The binder covered a mixed surface on a DUF4136 domain-containing protein from Alphaproteobacteria: an exposed patch of methionines and a phenylalanine, and beside it a loop leading into an arginine-bearing helix. All structures and binding outcomes described here came from modelling, not from measurement.

Target sequence: MGIRLLLASAAVFAFAAPAWAQSTPVSFSPEFQNSLEETYGVREGEVLRTAVSDAISRELTRRGVSADSASIEVTIVNAEPNRPTMQQMFDRPSLDMRSISVGGAELRATVHGANGATTEVTHRRFNHSLEDILGAATTWSEARHAIRQFAVKVADAYIATPR

Starting binder, an 89-residue minibinder: HPTLTLSELKEIHEAQKLGWLFENFKIMLDYWISVYRALEERGDEMSEDRRDFLREELGEALGQMHEMAAVALGEPPEELVLEVVVDED

Folding the sequences together gives this model.
Amino acid sequence: MGIRLLLASAAVFAFAAPAWAQSTPVSFSPEFQNSLEETYGVREGEVLRTAVSDAISRELTRRGVSADSASIEVTIVNAEPNRPTMQQMFDRPSLDMRSISVGGAELRATVHGANGATTEVTHRRFNHSLEDILGAATTWSEARHAIRQFAVKVADAYIATPR
Amino acid sequence: HPTLTLSELKEIHEAQKLGWLFENFKIMLDYWISVYRALEERGDEMSEDRRDFLREELGEALGQMHEMAAVALGEPPEELVLEVVVDED
Repeated sequence: MGIRLLLASAAVFAFAAPAWAQSTPVSFSPEFQNSLEETYGVREGEVLRTAVSDAISRELTRRGVSADSASIEVTIVNAEPNRPTMQQMFDRPSLDMRSISVGGAELRATVHGANGATTEVTHRRFNHSLEDILGAATTWSEARHAIRQFAVKVADAYIATPR
Repeated sequence: HPTLTLSELKEIHEAQKLGWLFENFKIMLDYWISVYRALEERGDEMSEDRRDFLREELGEALGQMHEMAAVALGEPPEELVLEVVVDED
């Protein structure tokens, strides 16, 4: 069977992302950017950006609307993992996925409307005890839970903001 | 104590990395099974929010295991997977 079936270079096929539906812009606070660079690993930023963008898109879709991506700007102020990131485990081999801690996230959004109207959304949820995190099976379990709650608030603010 | 060559040290390092990733893959699979069984056995006793959280955890745990395996193999992101056939024998 062999090579003749799959000779195409991966680089050739990386060009095709359509830009019709834009992801919500997501940035990080300076402090959390430092945590990504120094501790968690920079690829975790993309995991969290995708989680935010997907959650907001889903909540807008449930409400029957679509948003111009420039209408909503998000900042992840902080996030804490429930289990080690891949970078942490590579850096400290004694860490593994059995390690568990409380987690969560803090997020802000600005929703823009007509005539300079803006609506600010904030959400902060961090677990306080290990009983709260039972069932947290992944690195960012409770951060994604906080993001989901935040996305509800953002979608409600989007609908309420004059256009 | 035998002195190792640079090539032997590299091979030991890669084997340790693979063993470590396999161990964590097994740990995550055990968690996946726990979440699956909780939903199967006690799902009707849970709130809708709790069930939704656990369902998301099943998908996310599989996604994370996939990414750990891809990193261990040195494979590119999913959009680059289409080109590779690696069987040699």

The binder's first helix laid Trp20 against target Met89 and Phe90, and Asn24, Ile27 and Met28 against target Met97. From its second helix, Glu56, Glu57 and Glu60 paired with target Arg144 and Arg148, while Gln64 hydrogen-bonded to target Thr139.

The first variant, L21M/R50Y, left predicted affinity essentially unchanged. In a shifted pose, binder Met21 reached target Met86 and Phe90, but Tyr50 gave up the arginine's hydrogen bond to the target Leu134 backbone. Gain and loss may have cancelled, and the starting binder remained the working design.

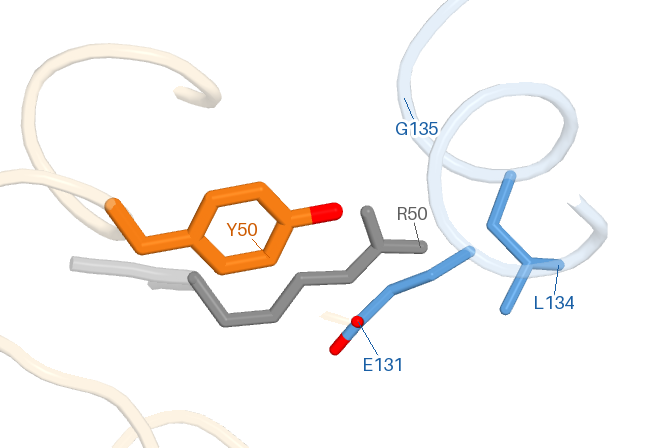
R50Y near target Glu131, Leu134 and Gly135, with the old side chain gray, the new one orange and target residues blue. Throughout, dashed lines are the polar contacts of just the one model drawn; the text counts only contacts that most of the models share.

M28Y/E57S was predicted to destabilize the complex severely, and no reliable pose emerged. Binder Met28 had rested on target Met97, while Glu57 had bonded to the target's Ala137 backbone, Ser141 and Arg144. A short, neutral serine could hardly span that network, though the tyrosine may also have contributed.

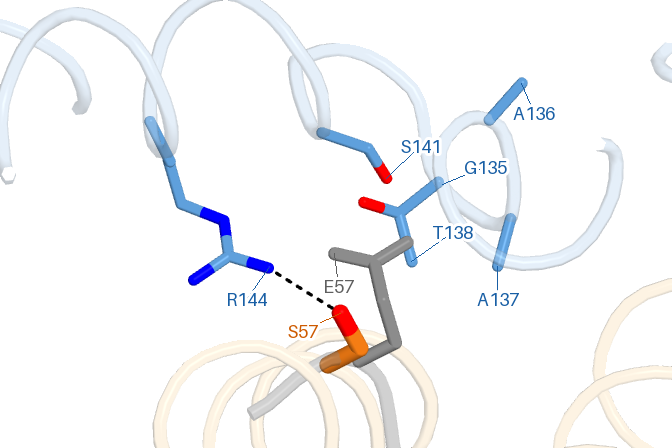
E57S with target Ala137, Ser141 and Arg144.

E75M/L82I/V85E was expected to enhance affinity and became the working design. The pose shifted, engaging the target's N-terminal strand: binder Ile82 made a backbone hydrogen bond with target Leu7, and Glu85 lay against target Arg4, a complementary charge. Met75 found no stable partner, but the binder's Phe25, Trp32 and Tyr36 now met target Leu7, Leu5 and Ile3. This added surface probably explained the gain, which belonged to the three changes together.

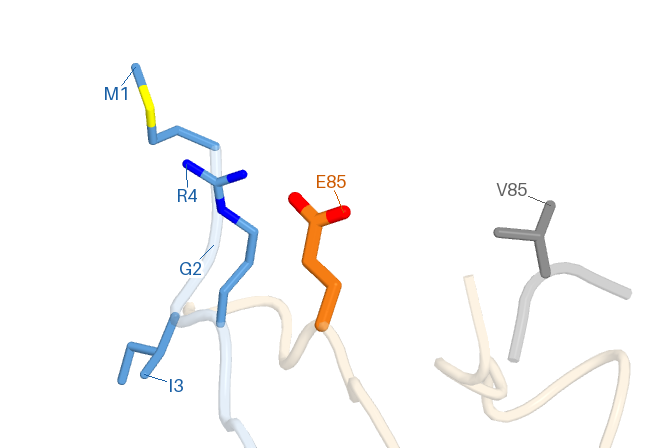
V85E beside target Ile3 and Arg4, with the old binder superimposed on the new pose.

By the score, E57D/E60L/I82T was far inferior. Binder Asp57 kept hydrogen bonds to target Ala137 and Ser141, but neither this shorter acid nor the uncharged Leu60 formed a salt bridge with target Arg144. Binder Thr82 also lost the backbone bond to target Leu7, so both regions plausibly suffered.

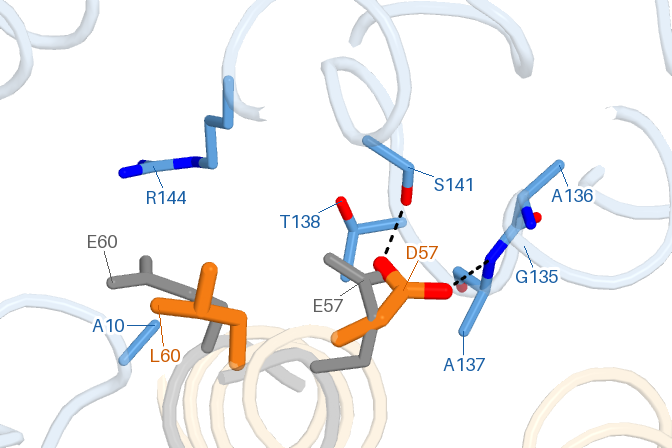
E57D/E60L with target Ala137, Ser141 and Arg144.

A large drop in affinity was expected for E57Y/E88V. Binder Val88 touched target Ile3 just as the glutamate had, which pointed to position 57. There the tyrosine leaned on target Ala137 and Thr138 but reproduced none of the carboxylate's polar bonds.

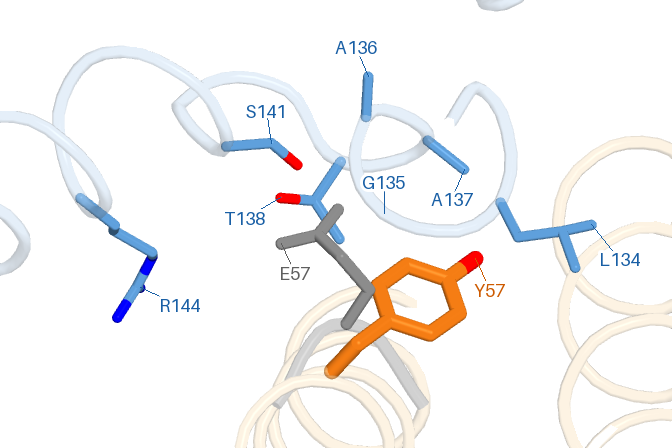
E57Y with target Ala137, Thr138, Ser141 and Arg144.

I27L/V84T/V86L was predicted to be strongly destabilizing. Binder Leu27 retained target Met97 and Arg98 but lost Asp96. In the binder's strand, Thr84 and Leu86 no longer made the valines' backbone bonds to target Leu5 and Ile3. Valine is both hydrophobic and well suited to strands, and each replacement weakened one of those qualities, perhaps loosening the pairing.

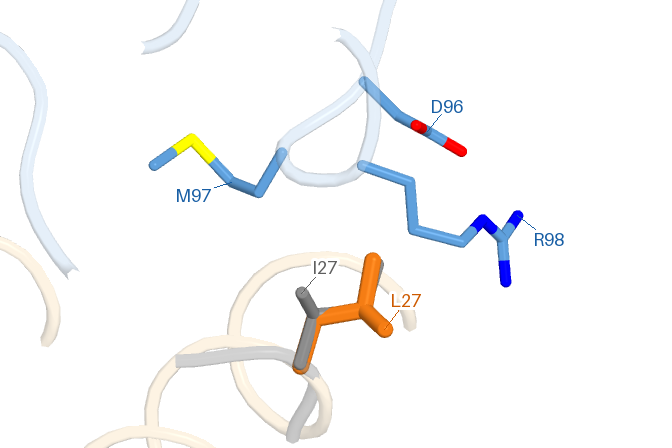
I27L against target Asp96, Met97 and Arg98.

With D52I/F53L, the complex was predicted to be more stable, and both changes entered the working design. Binder Ile52 had no lasting contact, whereas Leu53 settled against target Arg148 instead of Ser141, Glu142 and His145, where the phenylalanine had sat. Elsewhere, binder Arg50 gained a salt bridge to target Asp132, and binder Val35 reached target Leu134. The smaller side chain may have let the helices seat differently, although neither change was tried alone.

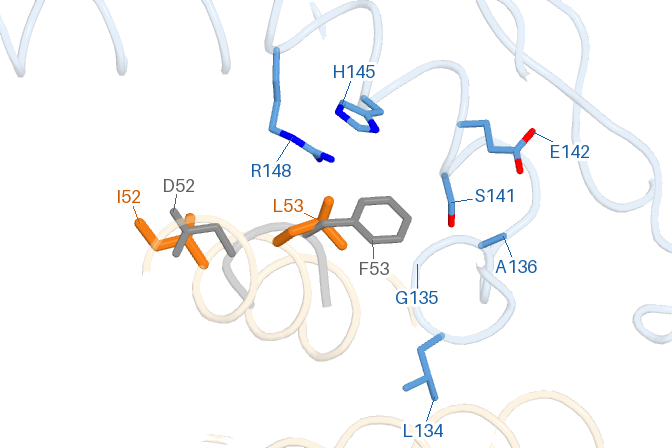
F53L/D52I near target Ser141, Glu142, His145 and Arg148.

L53W/L62F proved far inferior by the score. Binder Trp53 left target Arg148 for Gly135, Ala136, Ser141 and His145, while binder Phe62 lost the leucine's contact with target Leu7. Although the tryptophan touched more residues, the extra bulk at either position may have disturbed the fit.

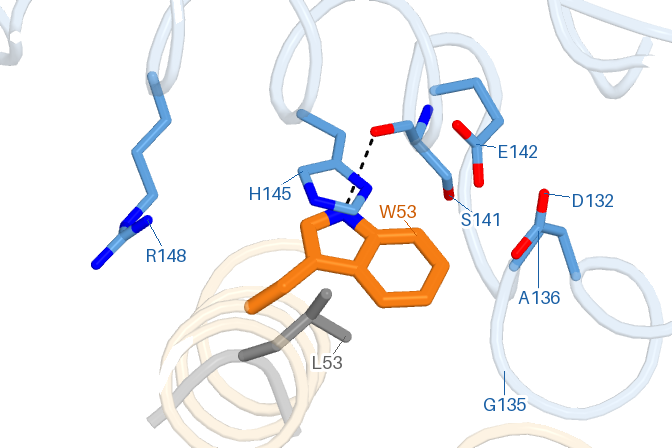
L53W among target Gly135, Ala136, Ser141, His145 and Arg148.

I27L/V81L was expected to reduce affinity sharply. Binder Leu27 again lost target Asp96, and Leu81 exchanged contact with target Leu6 for Ala11, Val12 and a backbone bond to Ala8. These modest differences did not explain so large a loss, though the recurrence of I27L cast suspicion on it.

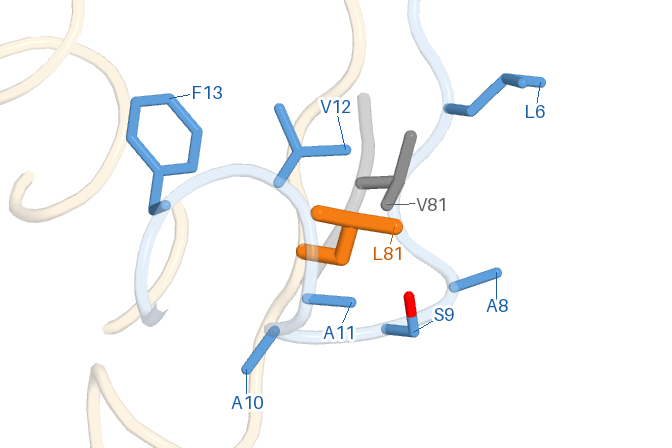
V81L near target Leu6, Ala8, Ala11 and Val12.

R42A/E60Q scored about level with the working design and was not kept. Binder Arg42 had only grazed target Leu134. Binder Gln60 replaced the salt bridge to target Arg144 with a hydrogen bond, suggesting that a neutral polar group could serve there.

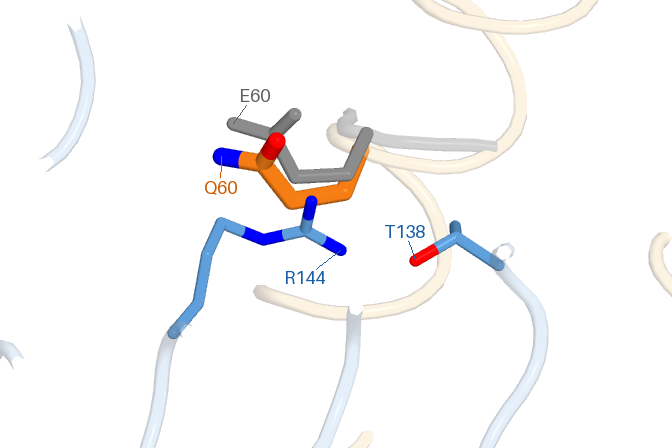
E60Q beside target Thr138 and Arg144.

For Y31F/E57Q/V81A, the prediction was marked destabilization. Without its hydroxyl, binder Phe31 could not hydrogen-bond to target Arg83. Binder Gln57 kept none of the glutamate's bonds, making one to the target Gly135 backbone instead, and Ala81 traded packing against target Leu6 for a backbone bond to Ala8. Binder Glu60 also lost its bridge to target Arg144, so the collapse of this polar network was a likely cause.

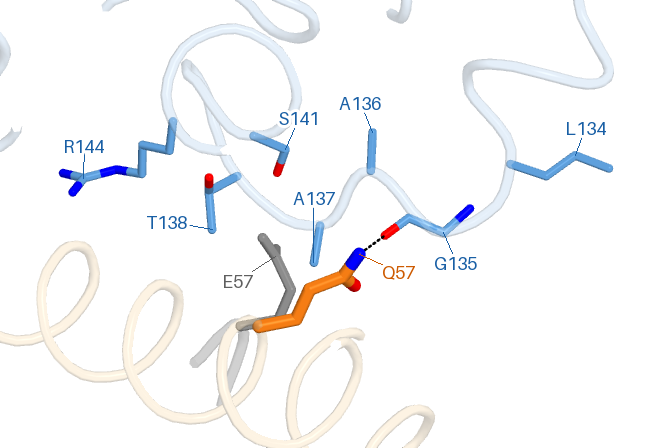
E57Q with target Gly135, Ala137, Ser141 and Arg144.

F25A/E60Q was inferior by the score. Binder Gln60 again hydrogen-bonded to target Arg144, as it had without penalty earlier. That implicated binder Ala25, which was too small to reach target Leu7 as the aromatic ring had.

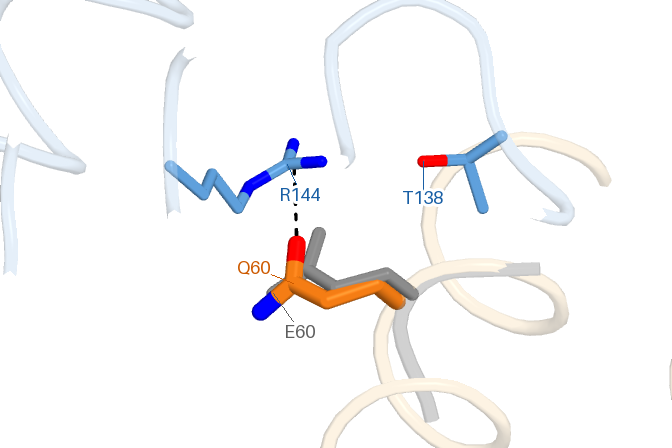
E60Q next to target Thr138 and Arg144.

Lower affinity was expected for E78I/V81A. Binder Glu78 had merely brushed target Ser9 and Val12, and the isoleucine held no contact. Binder Ala81 lost target Leu6, and several contacts from the binder's first helix to the same strand vanished, suggesting a looser hold on it.

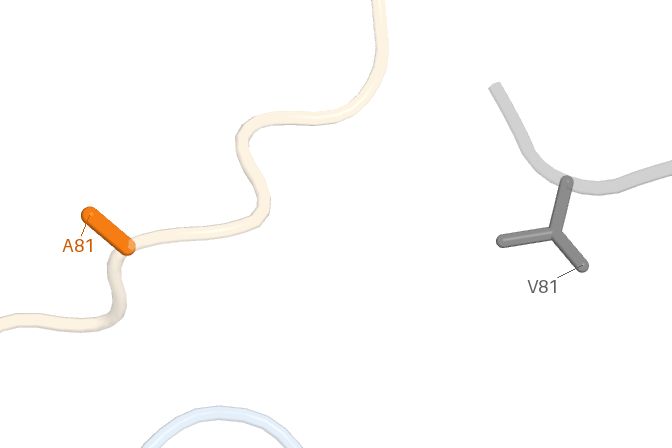
V81A, with the old binder superimposed on the new pose and no target residue near enough to draw.

S34M/L53E was predicted to stabilize the complex and was adopted into the working design. Binder Ser34 had scarcely reached target Leu134, whereas the longer, hydrophobic methionine covered both Ile133 and Leu134. Binder Glu53 still lay against target Arg148 and added a salt bridge to it, despite the like charge of target Asp132 nearby. Both changes suited their surroundings, and their contributions could not be separated.

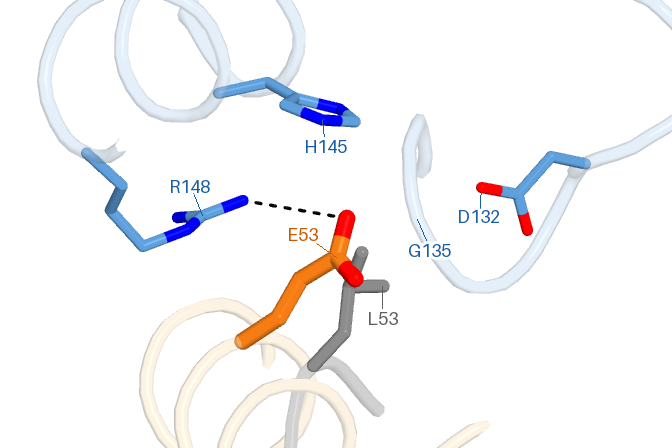
L53E with target Asp132, His145 and Arg148.

E79L/E83H made no appreciable difference to expected affinity and was set aside. Binder residues 79 and 83 kept their backbone hydrogen bonds to target Ala10 and Leu6, respectively, which probably explained why such different side chains were tolerated.

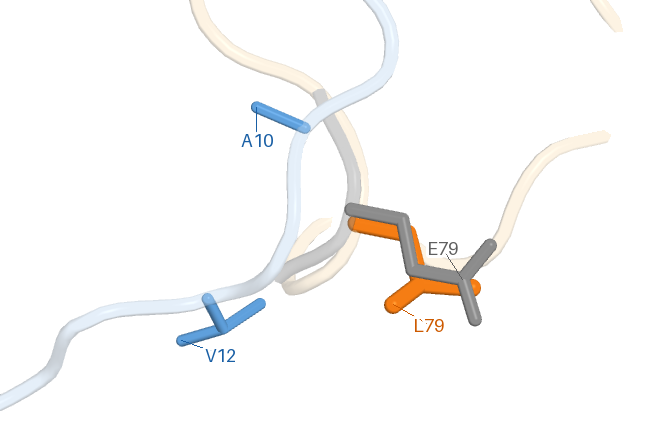
E79L near target Ala10 and Val12.

M28R/Q64Y was expected to reduce affinity drastically and yielded no trustworthy pose. Binder Met28 had nestled against target Met97 and Thr138, and Gln64 had bonded to both the backbone and side chain of target Thr139. A charge in the first site or a bulky ring in the second could have been responsible.

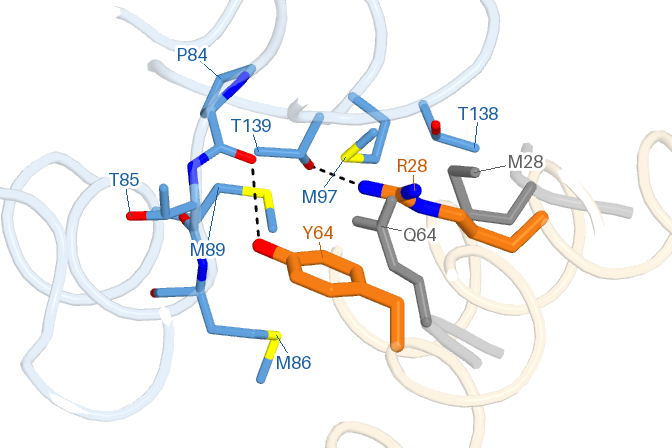
Q64Y/M28R near target Met86, Met97, Thr138 and Thr139.

The best design overall was the one reached with S34M/L53E. It differed from the start by S34M/D52I/F53E/E75M/L82I/V85E, was far superior by the score, and had a confidently predicted interface.

Final binder: HPTLTLSELKEIHEAQKLGWLFENFKIMLDYWIMVYRALEERGDEMSEDRRIELREELGEALGQMHEMAAVALGMPPEELVIEVEVDED

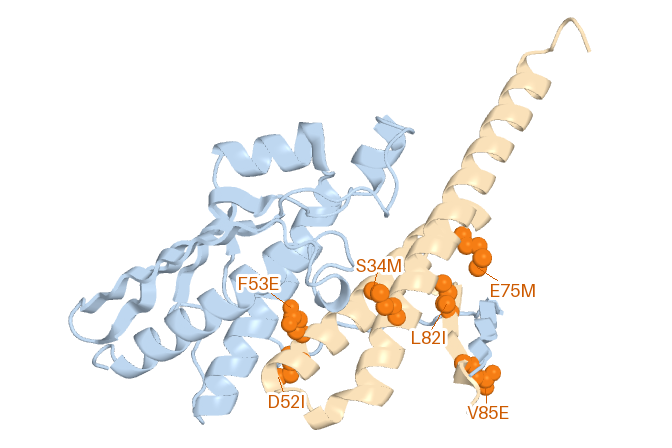
The whole final complex, with the target pale blue, the binder pale orange and side chains that differ from the start as orange spheres.

The predictions favored, most consistently, a glutamate at binder position 57, long enough and suitably charged to link the target's Ala137 backbone, Ser141 and Arg144. Every variant carrying serine, aspartate, tyrosine or glutamine there fared far worse, though each included other changes. Binder position 60 accepted glutamine as well as glutamate, and acids at 53 and 56 complemented target Arg148.

Around this polar core, the models favored hydrophobic cover: binder Trp20, Ile27 and Met28 on the target's methionine-rich patch, and Met34 on target Ile133 and Leu134, with binder Gln64 bonding to target Thr139. They also favored pairing with the target's N-terminal strand, using valine or isoleucine at binder positions 81, 82, 84 and 86, glutamate at 85 facing target Arg4, and Phe25 against the strand's leucines. The changes to avoid, judging from these combined variants, were replacing binder Glu57, trimming Phe25 or Val81, putting leucine at 27, and introducing larger aromatic or charged groups at 28 or bulky rings at 53, 62 and 64.